# Fitting a nanobody to the aromatic and basic face of a RapZ domain

How does a binder cover aromatic rings when positive charges lie right beside them? Rings favor close, nonpolar company, while arginine and lysine need polar partners to replace any water they lose. This is the problem posed by a site on the RapZ C-terminal domain-containing protein from Desulfobulbaceae.

The target sequence: MTGYAGGDCSPGFEIFSFGYKHGPPEAECVIDVRFLPNAYWVPELRPRTGLDPEVAAHALDTETGRRFLVLLEPLVAFLVAEQIRAGKGGGRLAVGCTGGRHRSVAVVERLQRLLSGRFPSLRFRHRDIDKV

The starting binder, a 122-residue nanobody: DVQLVESGGGLVQPGGSLRLSCAASGFTFSDYEMGWFRQAPGKEREFIGAITSLFSPTFYAVSVKGRFTISRDNSKNTLYLQMNSLRPEDTAVYYCAAAYDGDSPRPMYYYWGQGTLVTVSS

Here is the predicted structure of the unmutated complex.
């Protein structure tokens, strides 16, 4: 710990979901994913969240979702890597949908699975998942 | 008040085409996702597909994919459903619906139209 603890200990990069109806995010990069299929149209999915595999599949296991993820993963990995190289603390990327419970949650969860092994300092959060 | 009024239903032969319209009023149309549902006699209402408010990507139920196309014209506050290669199984009352997709704090609530009947038979 002496090699790292001898300097400033900056917080890691954070990726979080939010709902536009609950106010703007505080983030350097904001990605609006309201172009993804909204699980709210499907009554049995409506009360669930993007943590549920079936809700996530509705949004992401689609032509649009797959095209989006192919582009999103390398972009986010690049941004995280550049923030780490710069030595600056606290970079934040926000992913938003209307309510912050379905689409944005699903995207952030997928990013966690795709990137957390490559970037152990990366943090993930769901700002509005329990809001109505 | 919010109103959604479907039109364009009718009788059509198998293999035929029909275009439905949904005229919207009483809300800012561009702030809403729009969708189509249908309900066949004695069955539950079935989701057909939806179109987003931004960039207008569309998403469809497997049963209609490749045959139905959803579009919207924000300047006319109108949603469309183009139905091609119609089958007797497509016989149903078709409903449009609107779901808020803006930035204001609002309850998640869908508005529904009254429906228009499509009958596919020889």
């Amino acid at each position: 710990m002496t090699g790292y603890a001898g300097g400033d200990c900056s917080p890691g990069f954070e990726i979080f979901s939010f709902g536009y109806k609950h106010g703007p995010p505080e983030a350097e990069c904001v990605i609006d994913v309201r172009f993804l299929p909204n699980a709210y149209w499907v009554p049995e999915l409506r009360p669930r969240t993007g943590l549920d595999p079936e809700v996530a599949a509705h949004a992401l296991d689609t032509e649009t979702g797959r095209r989006f993820l192919v582009l999103l993963e390398p972009l986010v990995a690049f941004l995280v890597a550049e923030q780490i190289r710069a030595g600056k603390g606290g970079g934040r990327l926000a992913v938003g949908c209307t309510g912050g419970r379905h689409r944005s949650v699903a995207v952030v969860e997928r990013l966690q699975r795709l990137l957390s092994g490559r970037f152990p300092s990366l943090r993930f959060r769901h700002r509005d998942i329990d809001k109505v | 008040d919010v109103q959604l009024v479907e039109s364009g239903g009718g009788l059509v032969q198998p293999g035929g085409s029909l275009r439905l319209s949904c005229a919207a009023s009483g809300f800012t149309f561009s702030d809403y996702e729009m969708g189509w549902f249908r309900q066949a006699p004695g069955k539950e209402r079935e989701f057909i597909g939806a179109i987003t408010s931004l960039f207008s990507p569309t998403f469809y139920a497997v049963s209609v994919k490749g045959r139905f196309t959803i579009s919207r014209d924000n300047s006319k506050n109108t949603l469309y459903l183009q139905m091609n290669s119609l089958r007797p199984e497509d016989t149903a009352v078709y409903y449009c619906a609107a779901a808020y997709d803006g930035d204001s704090p609002r309850p998640m609530y869908y508005y529904w139209g009254q429906g228009t009947l499509v009958t596919v038979s020889s």

Every structure and binding outcome here comes from a computer prediction, and none is measured. Numbering runs sequentially along each chain, with no antibody scheme. The nanobody's binding loops are CDR1, CDR2 and CDR3, and each step mutates the best design so far.

## CDR2 and CDR3 around the target's Arg34 and Phe35

Q: The binder's Thr52, in CDR2, rests against the target's Phe35. Which way does binding move with T52D?

A: Sharply downward, by prediction. The variant has no reliable bound arrangement, so we keep Thr52. A likely reason is the cost of stripping water from a carboxylate beside a nonpolar ring.

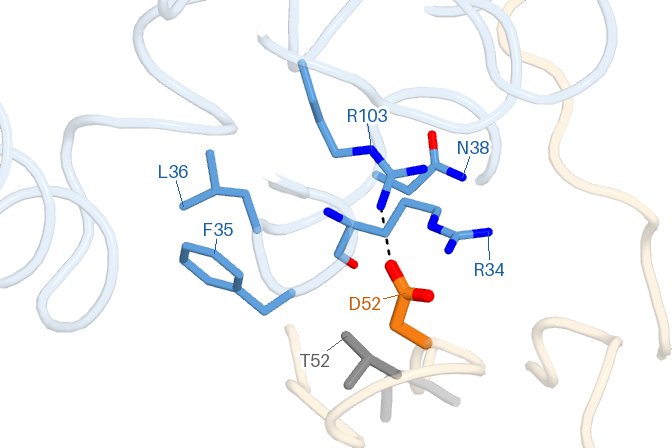
T52D is shown with the old side chain gray, the new one orange, and target residues, including Phe35, blue. Dashes in these pictures mark polar contacts in a single prediction; some don't hold up in repeat predictions, and the text doesn't count them.

Q: In CDR3, Asp103 contacts the target's Tyr20 and forms a salt bridge with its Arg34. The binder's Tyr110 lies against target Tyr40 and Trp41 and hydrogen-bonds to their backbone. True or false: D103R+Y110I would outperform the starting design.

A: False; it is predicted to do far worse, with no dependable placement on the target. Facing Arg34 with another positive charge could be responsible, but this step cannot separate the two mutations.

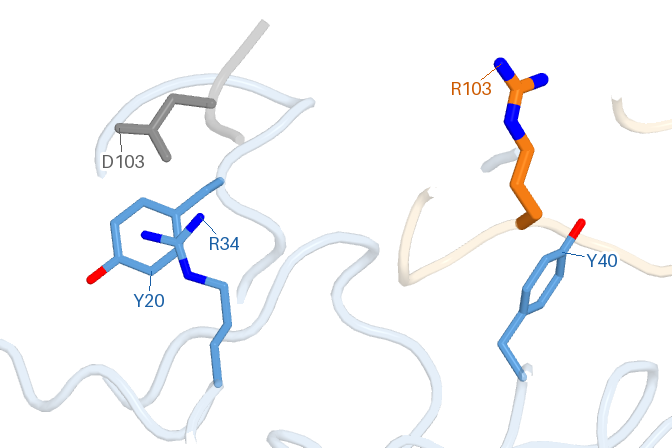
D103R is laid onto the earlier design's pose, beside target Tyr20, Arg34 and Tyr40.

Q: Tyr100 in CDR3 only grazes the target's Thr98. How does Y100Q compare with the starting design?

A: It is expected to fall far short, and no convincing complex emerges. So faint a contact does not explain this; perhaps the ring supports the shape of CDR3 itself.

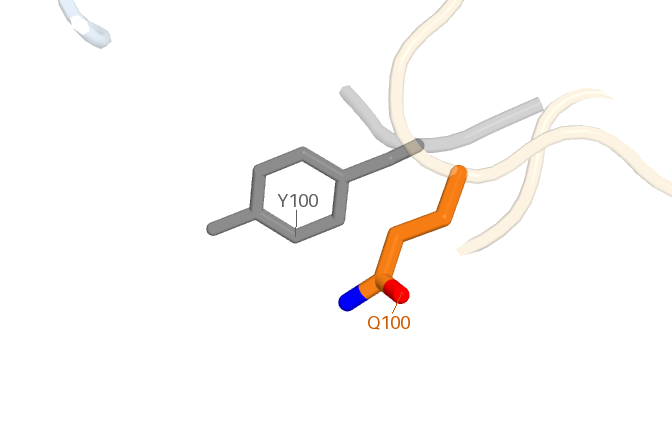
Y100Q is shown with no target residue near enough to be drawn.

Q: Pro57 in CDR2 leans on the target's Phe35. Where does P57N take binding?

A: Far upward in the prediction, and this becomes the best design so far. Asn57 hydrogen-bonds to the backbone of Phe35. Proline has no hydrogen-bond donor, so the gain plausibly comes from this bond, and perhaps from a less constrained loop.

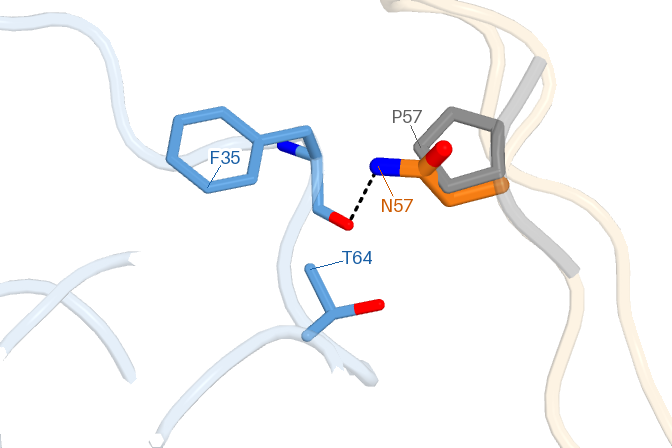
P57N is shown with target Phe35 and Thr64.

Q: Leu54 in CDR2 covers the target's Asp32, Arg34 and Phe35, while the binder's Asp103 pairs with that same arginine. True or false: L54F+D103N would beat the P57N design.

A: False; its predicted binding is weaker. Phe54 only brushes Asp32 and Arg34. Asn103 stays against target Tyr20 but offers Arg34 a hydrogen bond in place of the salt bridge, and the binder's Tyr110 loses its bond to the target's Trp41 backbone. Poorer fit, lost charge or both could be responsible.

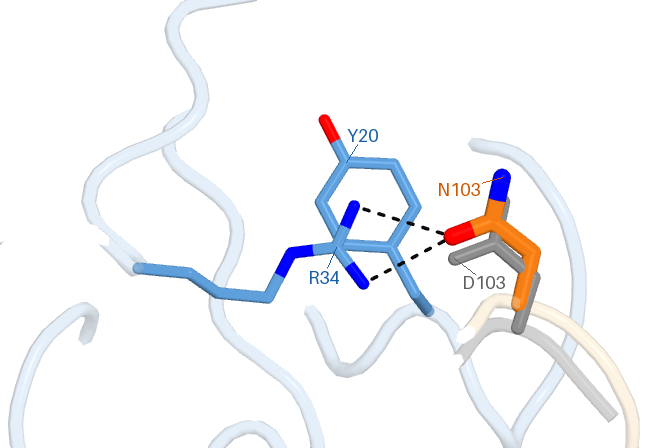
D103N is shown with target Tyr20 and Arg34.

Q: In CDR3, Gly102 lightly touches the target's Tyr20, Arg34 and Thr98, and Ser104 just reaches its Lys21. How should we rate G102R+S104D?

A: It probably underperforms the best design so far. Arg102 brings positive charge close to Arg34, which suggests repulsion, though Asp104, still barely reaching Lys21, may contribute. The binder's Arg106 loses its backbone hydrogen bond to Lys21, while its Phe47 gains contact with target Val42.

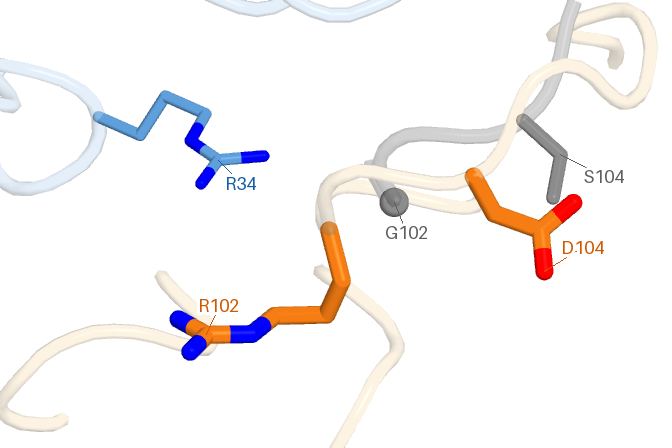
G102R+S104D is shown with target Arg34.

## CDR1 and the target's Asn38, Trp41 and Arg103

Q: Glu33 in CDR1 touches and hydrogen-bonds to the target's Asn38 and Trp41, and forms a salt bridge with its Arg103. In which direction does E33W move binding?

A: Steeply downward, as computed, leaving no trustworthy pose. Tryptophan cannot form the salt bridge and may also crowd its neighbors.

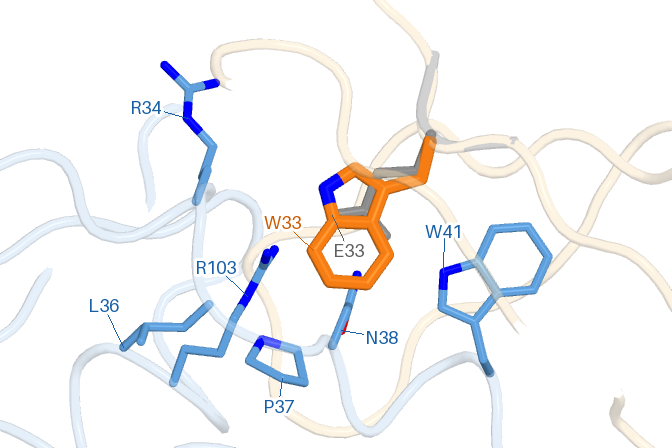
E33W is laid onto the earlier pose, among target residues including Asn38, Trp41 and Arg103.

Q: Take the same Glu33 together with Pro105, a CDR3 residue that skims the target's Lys21. True or false: E33S+P105Y would outperform the best design so far.

A: False; it is predicted to trail badly and cannot be placed with confidence. Serine is neutral and probably too short to reach glutamate's partners, although Tyr105 may carry a cost of its own.

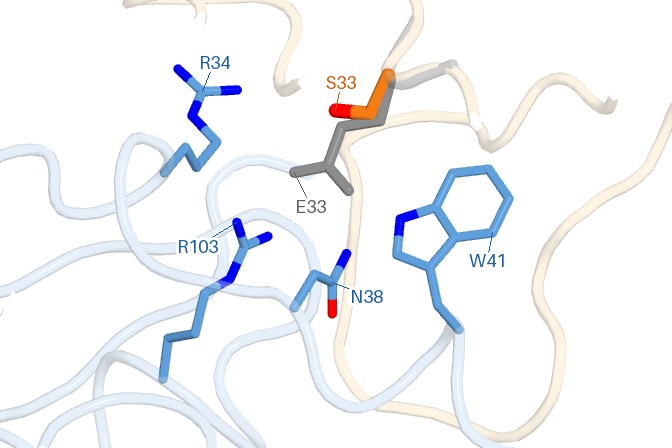
E33S is laid onto the earlier pose, beside target Arg34, Asn38, Trp41 and Arg103.

Q: E33I puts a branched hydrocarbon where the binder's Glu33 meets those same partners. How does it measure up?

A: It is expected to do far worse, again without a credible complex, so Glu33 stays. Aromatic, small polar and aliphatic replacements all lack the carboxylate, which suggests that its charge and hydrogen bonding are what matter here.

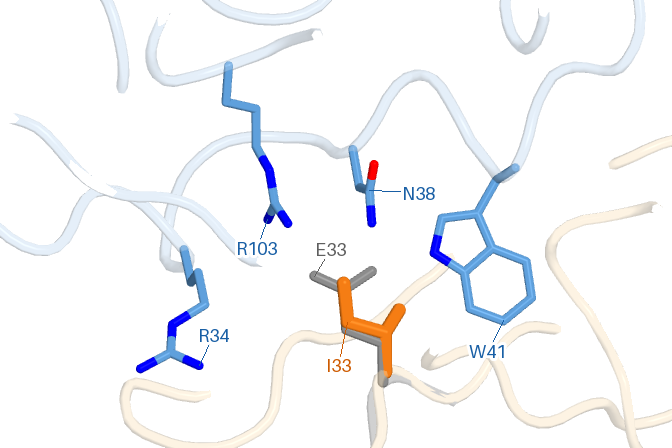
E33I is overlaid on the earlier pose, with target Arg34, Asn38, Trp41 and Arg103.

## CDR3 beside the target's Thr98

Q: Met34 in CDR1 scarcely meets the target's Trp41, and the binder's Tyr100 is just as marginal against target Thr98. Which way does binding go with M34L+Y100R?

A: Far down, in the prediction. Both new residues remain peripheral, yet the binder's Ala97 leaves Trp41, and its Asp101 loses a backbone hydrogen bond to target Arg34 and a salt bridge to target Arg103. Alongside Y100Q, this suggests that Tyr100 supports the loop, though M34L may share the blame.

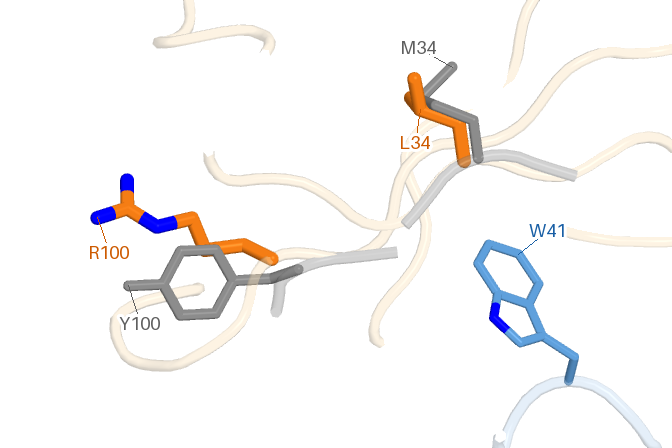
M34L+Y100R is shown with target Trp41.

Q: The binder's Gly102 sits just within reach of target Tyr20, Arg34 and Thr98. True or false: G102I would improve on the best design so far.

A: False; predicted binding is much weaker. Ile102 reaches target Tyr40, but the binder's Asp101 loses its hydrogen bonds to Arg34 and Thr98, and its Glu33 no longer nestles against target Asn38. Isoleucine is uncharged, so bulk or reduced flexibility may be a problem it shares with the earlier arginine.

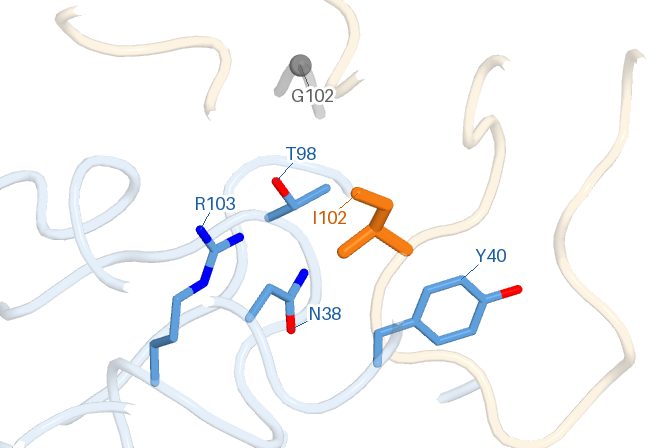
G102I is shown with the old binder laid onto the new pose, near target Asn38, Tyr40, Thr98 and Arg103.

Q: The binder's Asp101 lies against target Arg34, with a backbone hydrogen bond to it. It also hydrogen-bonds to target Thr98 and pairs with target Arg103. How does D101S compare?

A: It probably outperforms the best design so far, and is carried forward with P57N. Ser101 keeps the hydrogen bonds while giving up the salt bridge and the packing on Arg34. The contacts alone do not explain the gain. Serine may be cheaper to bury, especially as the binder's Glu33 already partners Arg103.

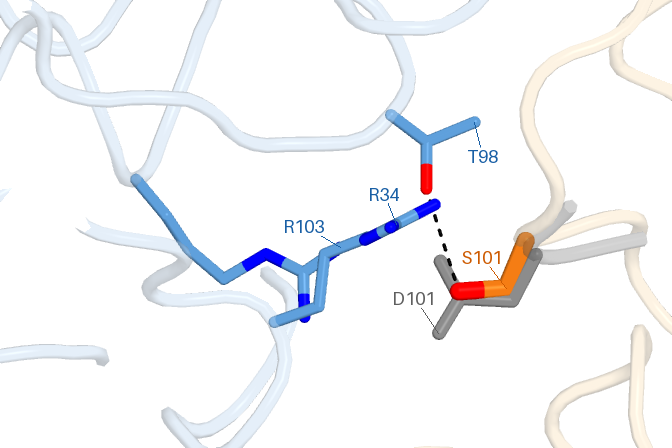
D101S is shown with target Arg34, Thr98 and Arg103.

## The target's Phe35 and Tyr40 rings

Q: Phe55 in CDR2 sits against the target's Phe35. Where does binding go with F55H?

A: Strongly downward, by prediction, with no reliable bound structure. Histidine is also aromatic, but its smaller, more polar ring probably covers Phe35 less well.

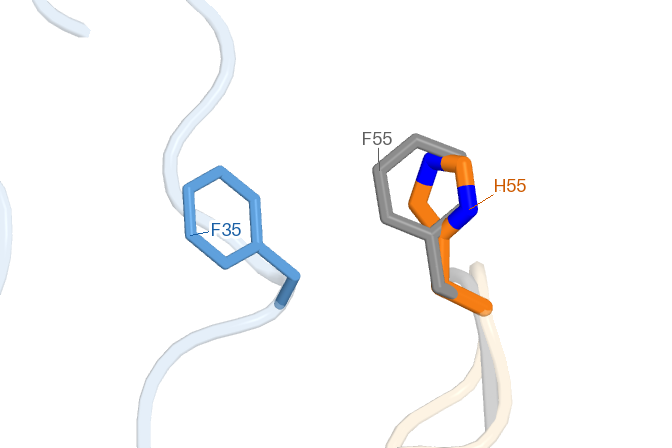
F55H is laid onto the earlier pose, beside target Phe35.

Q: In CDR3, Tyr109 makes a backbone hydrogen bond to target Tyr40. Its neighbor Tyr110 now contacts target Tyr40, Trp41 and Arg46, hydrogen-bonding to Arg46 and to the backbone of the others. True or false: Y109R+Y110I would outperform the best design so far.

A: True; it is predicted to bind better, and both mutations are kept. Arg109 preserves the backbone bond, while Ile110 lies against Tyr40 and Trp41 without tyrosine's hydrogen bonds. These contacts do not explain the gain, and neither mutation can be credited alone. Since Ile110 is acceptable here, D103R becomes the likelier cause of the loss with D103R+Y110I.

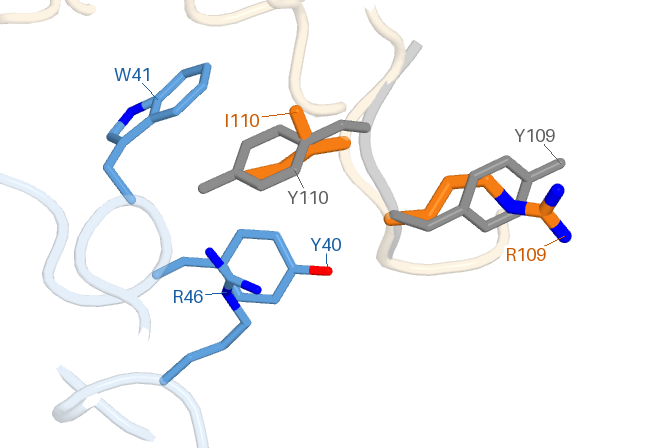
Y109R+Y110I is shown with target Tyr40, Trp41 and Arg46.

Q: The binder's Thr52 and Leu54 both meet target Phe35, and Leu54 also covers target Asp32 and Arg34. How does T52Q+L54N fare?

A: It probably underperforms, and is set aside. Gln52 stays on Phe35 and adds a hydrogen bond to the target's Leu36 backbone, and the binder's Phe55 gains contact with Arg34. Asn54, however, only grazes Arg34. As with L54F, losing leucine's fit is a plausible cost, though neither replacement is tested alone.

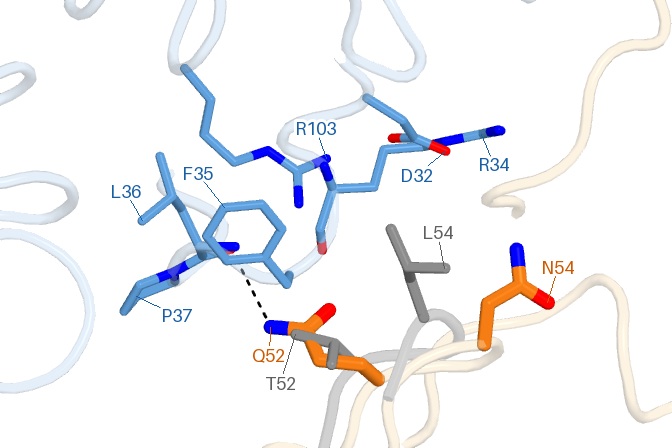
T52Q+L54N is shown with target residues including Asp32, Arg34, Phe35 and Leu36.

Q: Met108 in CDR3 touches the target's Lys21, Tyr40 and Thr98, with a backbone hydrogen bond to Tyr40. Which direction does binding take with M108Q?

A: Neither; the prediction stays about flat, and we keep Met108. Gln108 retains the backbone bond and the contact with Tyr40, suggesting that methionine's other contacts add little.

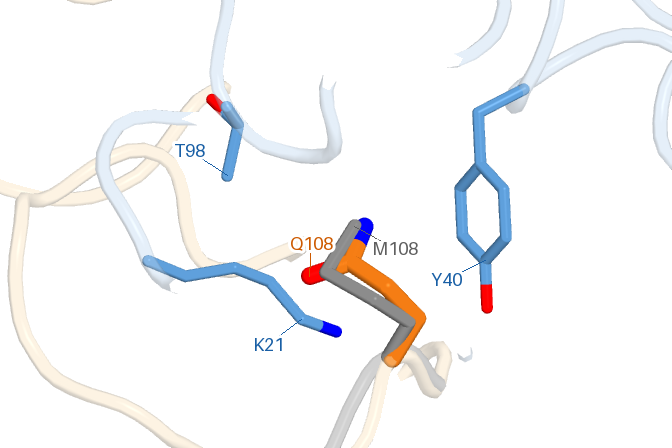
M108Q is shown with target Lys21, Tyr40 and Thr98.

## The CDR3 backbone along the target's Arg34

Q: In the best design so far, Gly102 makes a backbone hydrogen bond to target Arg34. True or false: G102L would come out ahead.

A: False; it is predicted to fall far behind. Leu102 only brushes target Arg34 and Thr98. The binder's Ser101 loses its bond to Thr98, and its Ala99 leaves target Tyr40. Together with the arginine and isoleucine variants, this suggests that the loop needs glycine's small size or backbone freedom.

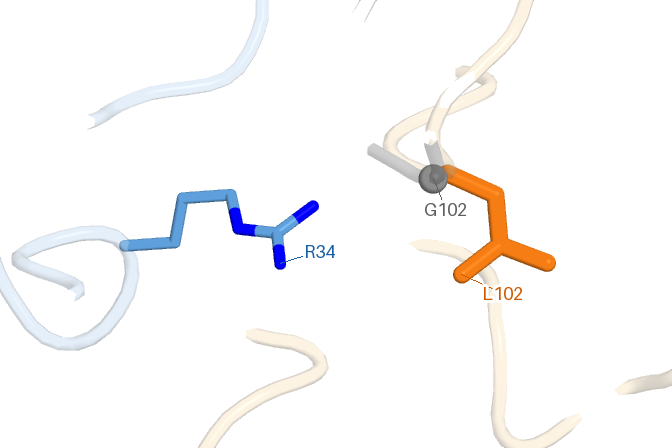
G102L is shown with target Arg34.

Q: The binder's Ser101 hydrogen-bonds to target Thr98 and, through its backbone, to target Arg34. How does S101T compare with the best design so far?

A: It probably underperforms, so serine stays. Thr101 keeps those bonds and adds a backbone bond to Thr98, but the binder's Gly102 loses its bond to Arg34 and its Ala99 parts from target Tyr40. The extra methyl group may nudge the loop out of position.

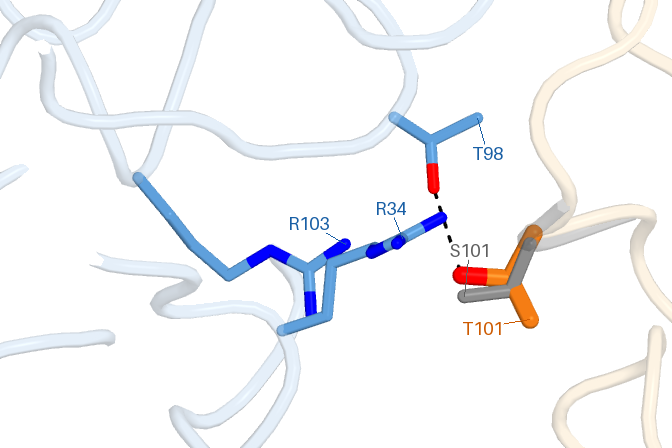
S101T is shown with target Arg34, Thr98 and Arg103.

## The interface as a whole

The best design overall carries P57N+D101S+Y109R+Y110I. It is predicted to bind far better than the start, and its interface is modelled with confidence.

Its sequence: DVQLVESGGGLVQPGGSLRLSCAASGFTFSDYEMGWFRQAPGKEREFIGAITSLFSNTFYAVSVKGRFTISRDNSKNTLYLQMNSLRPEDTAVYYCAAAYSGDSPRPMRIYWGQGTLVTVSS

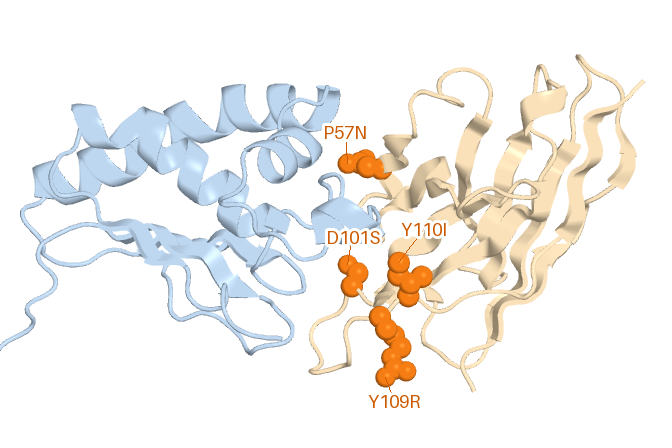
The whole final complex is shown with the target pale blue, the binder pale orange, and side chains that differ from the start as orange spheres.

What, then, does this target want? The predictions favor a largely nonpolar cover for its rings. The binder's Phe37, Phe47, Ala50, Phe59, Ala97, Ala99 and Ile110 surround target Trp41, although only position 110 among them is varied here. The binder's Thr52, Leu54 and Phe55 cover target Phe35, whose backbone takes a hydrogen bond from Asn57. Target Tyr40 meets the binder's backbone at position 108, where methionine and glutamine do about equally well, and at 109, where arginine is favored together with Ile110.

For the target's arginines, the predictions favor acids in particular places: binder Glu33 opposite target Arg103 and, less certainly, binder Asp103 opposite target Arg34. Within CDR3 they favor tyrosine at 100, a small, neutral serine at 101 and glycine at 102.

They disfavor removing those acids, putting negative charge at 52 or a polar ring at 55, and adding bulk at 101 or 102. On this surface, a new contact is not expected to pay when it displaces those that neighboring residues already make.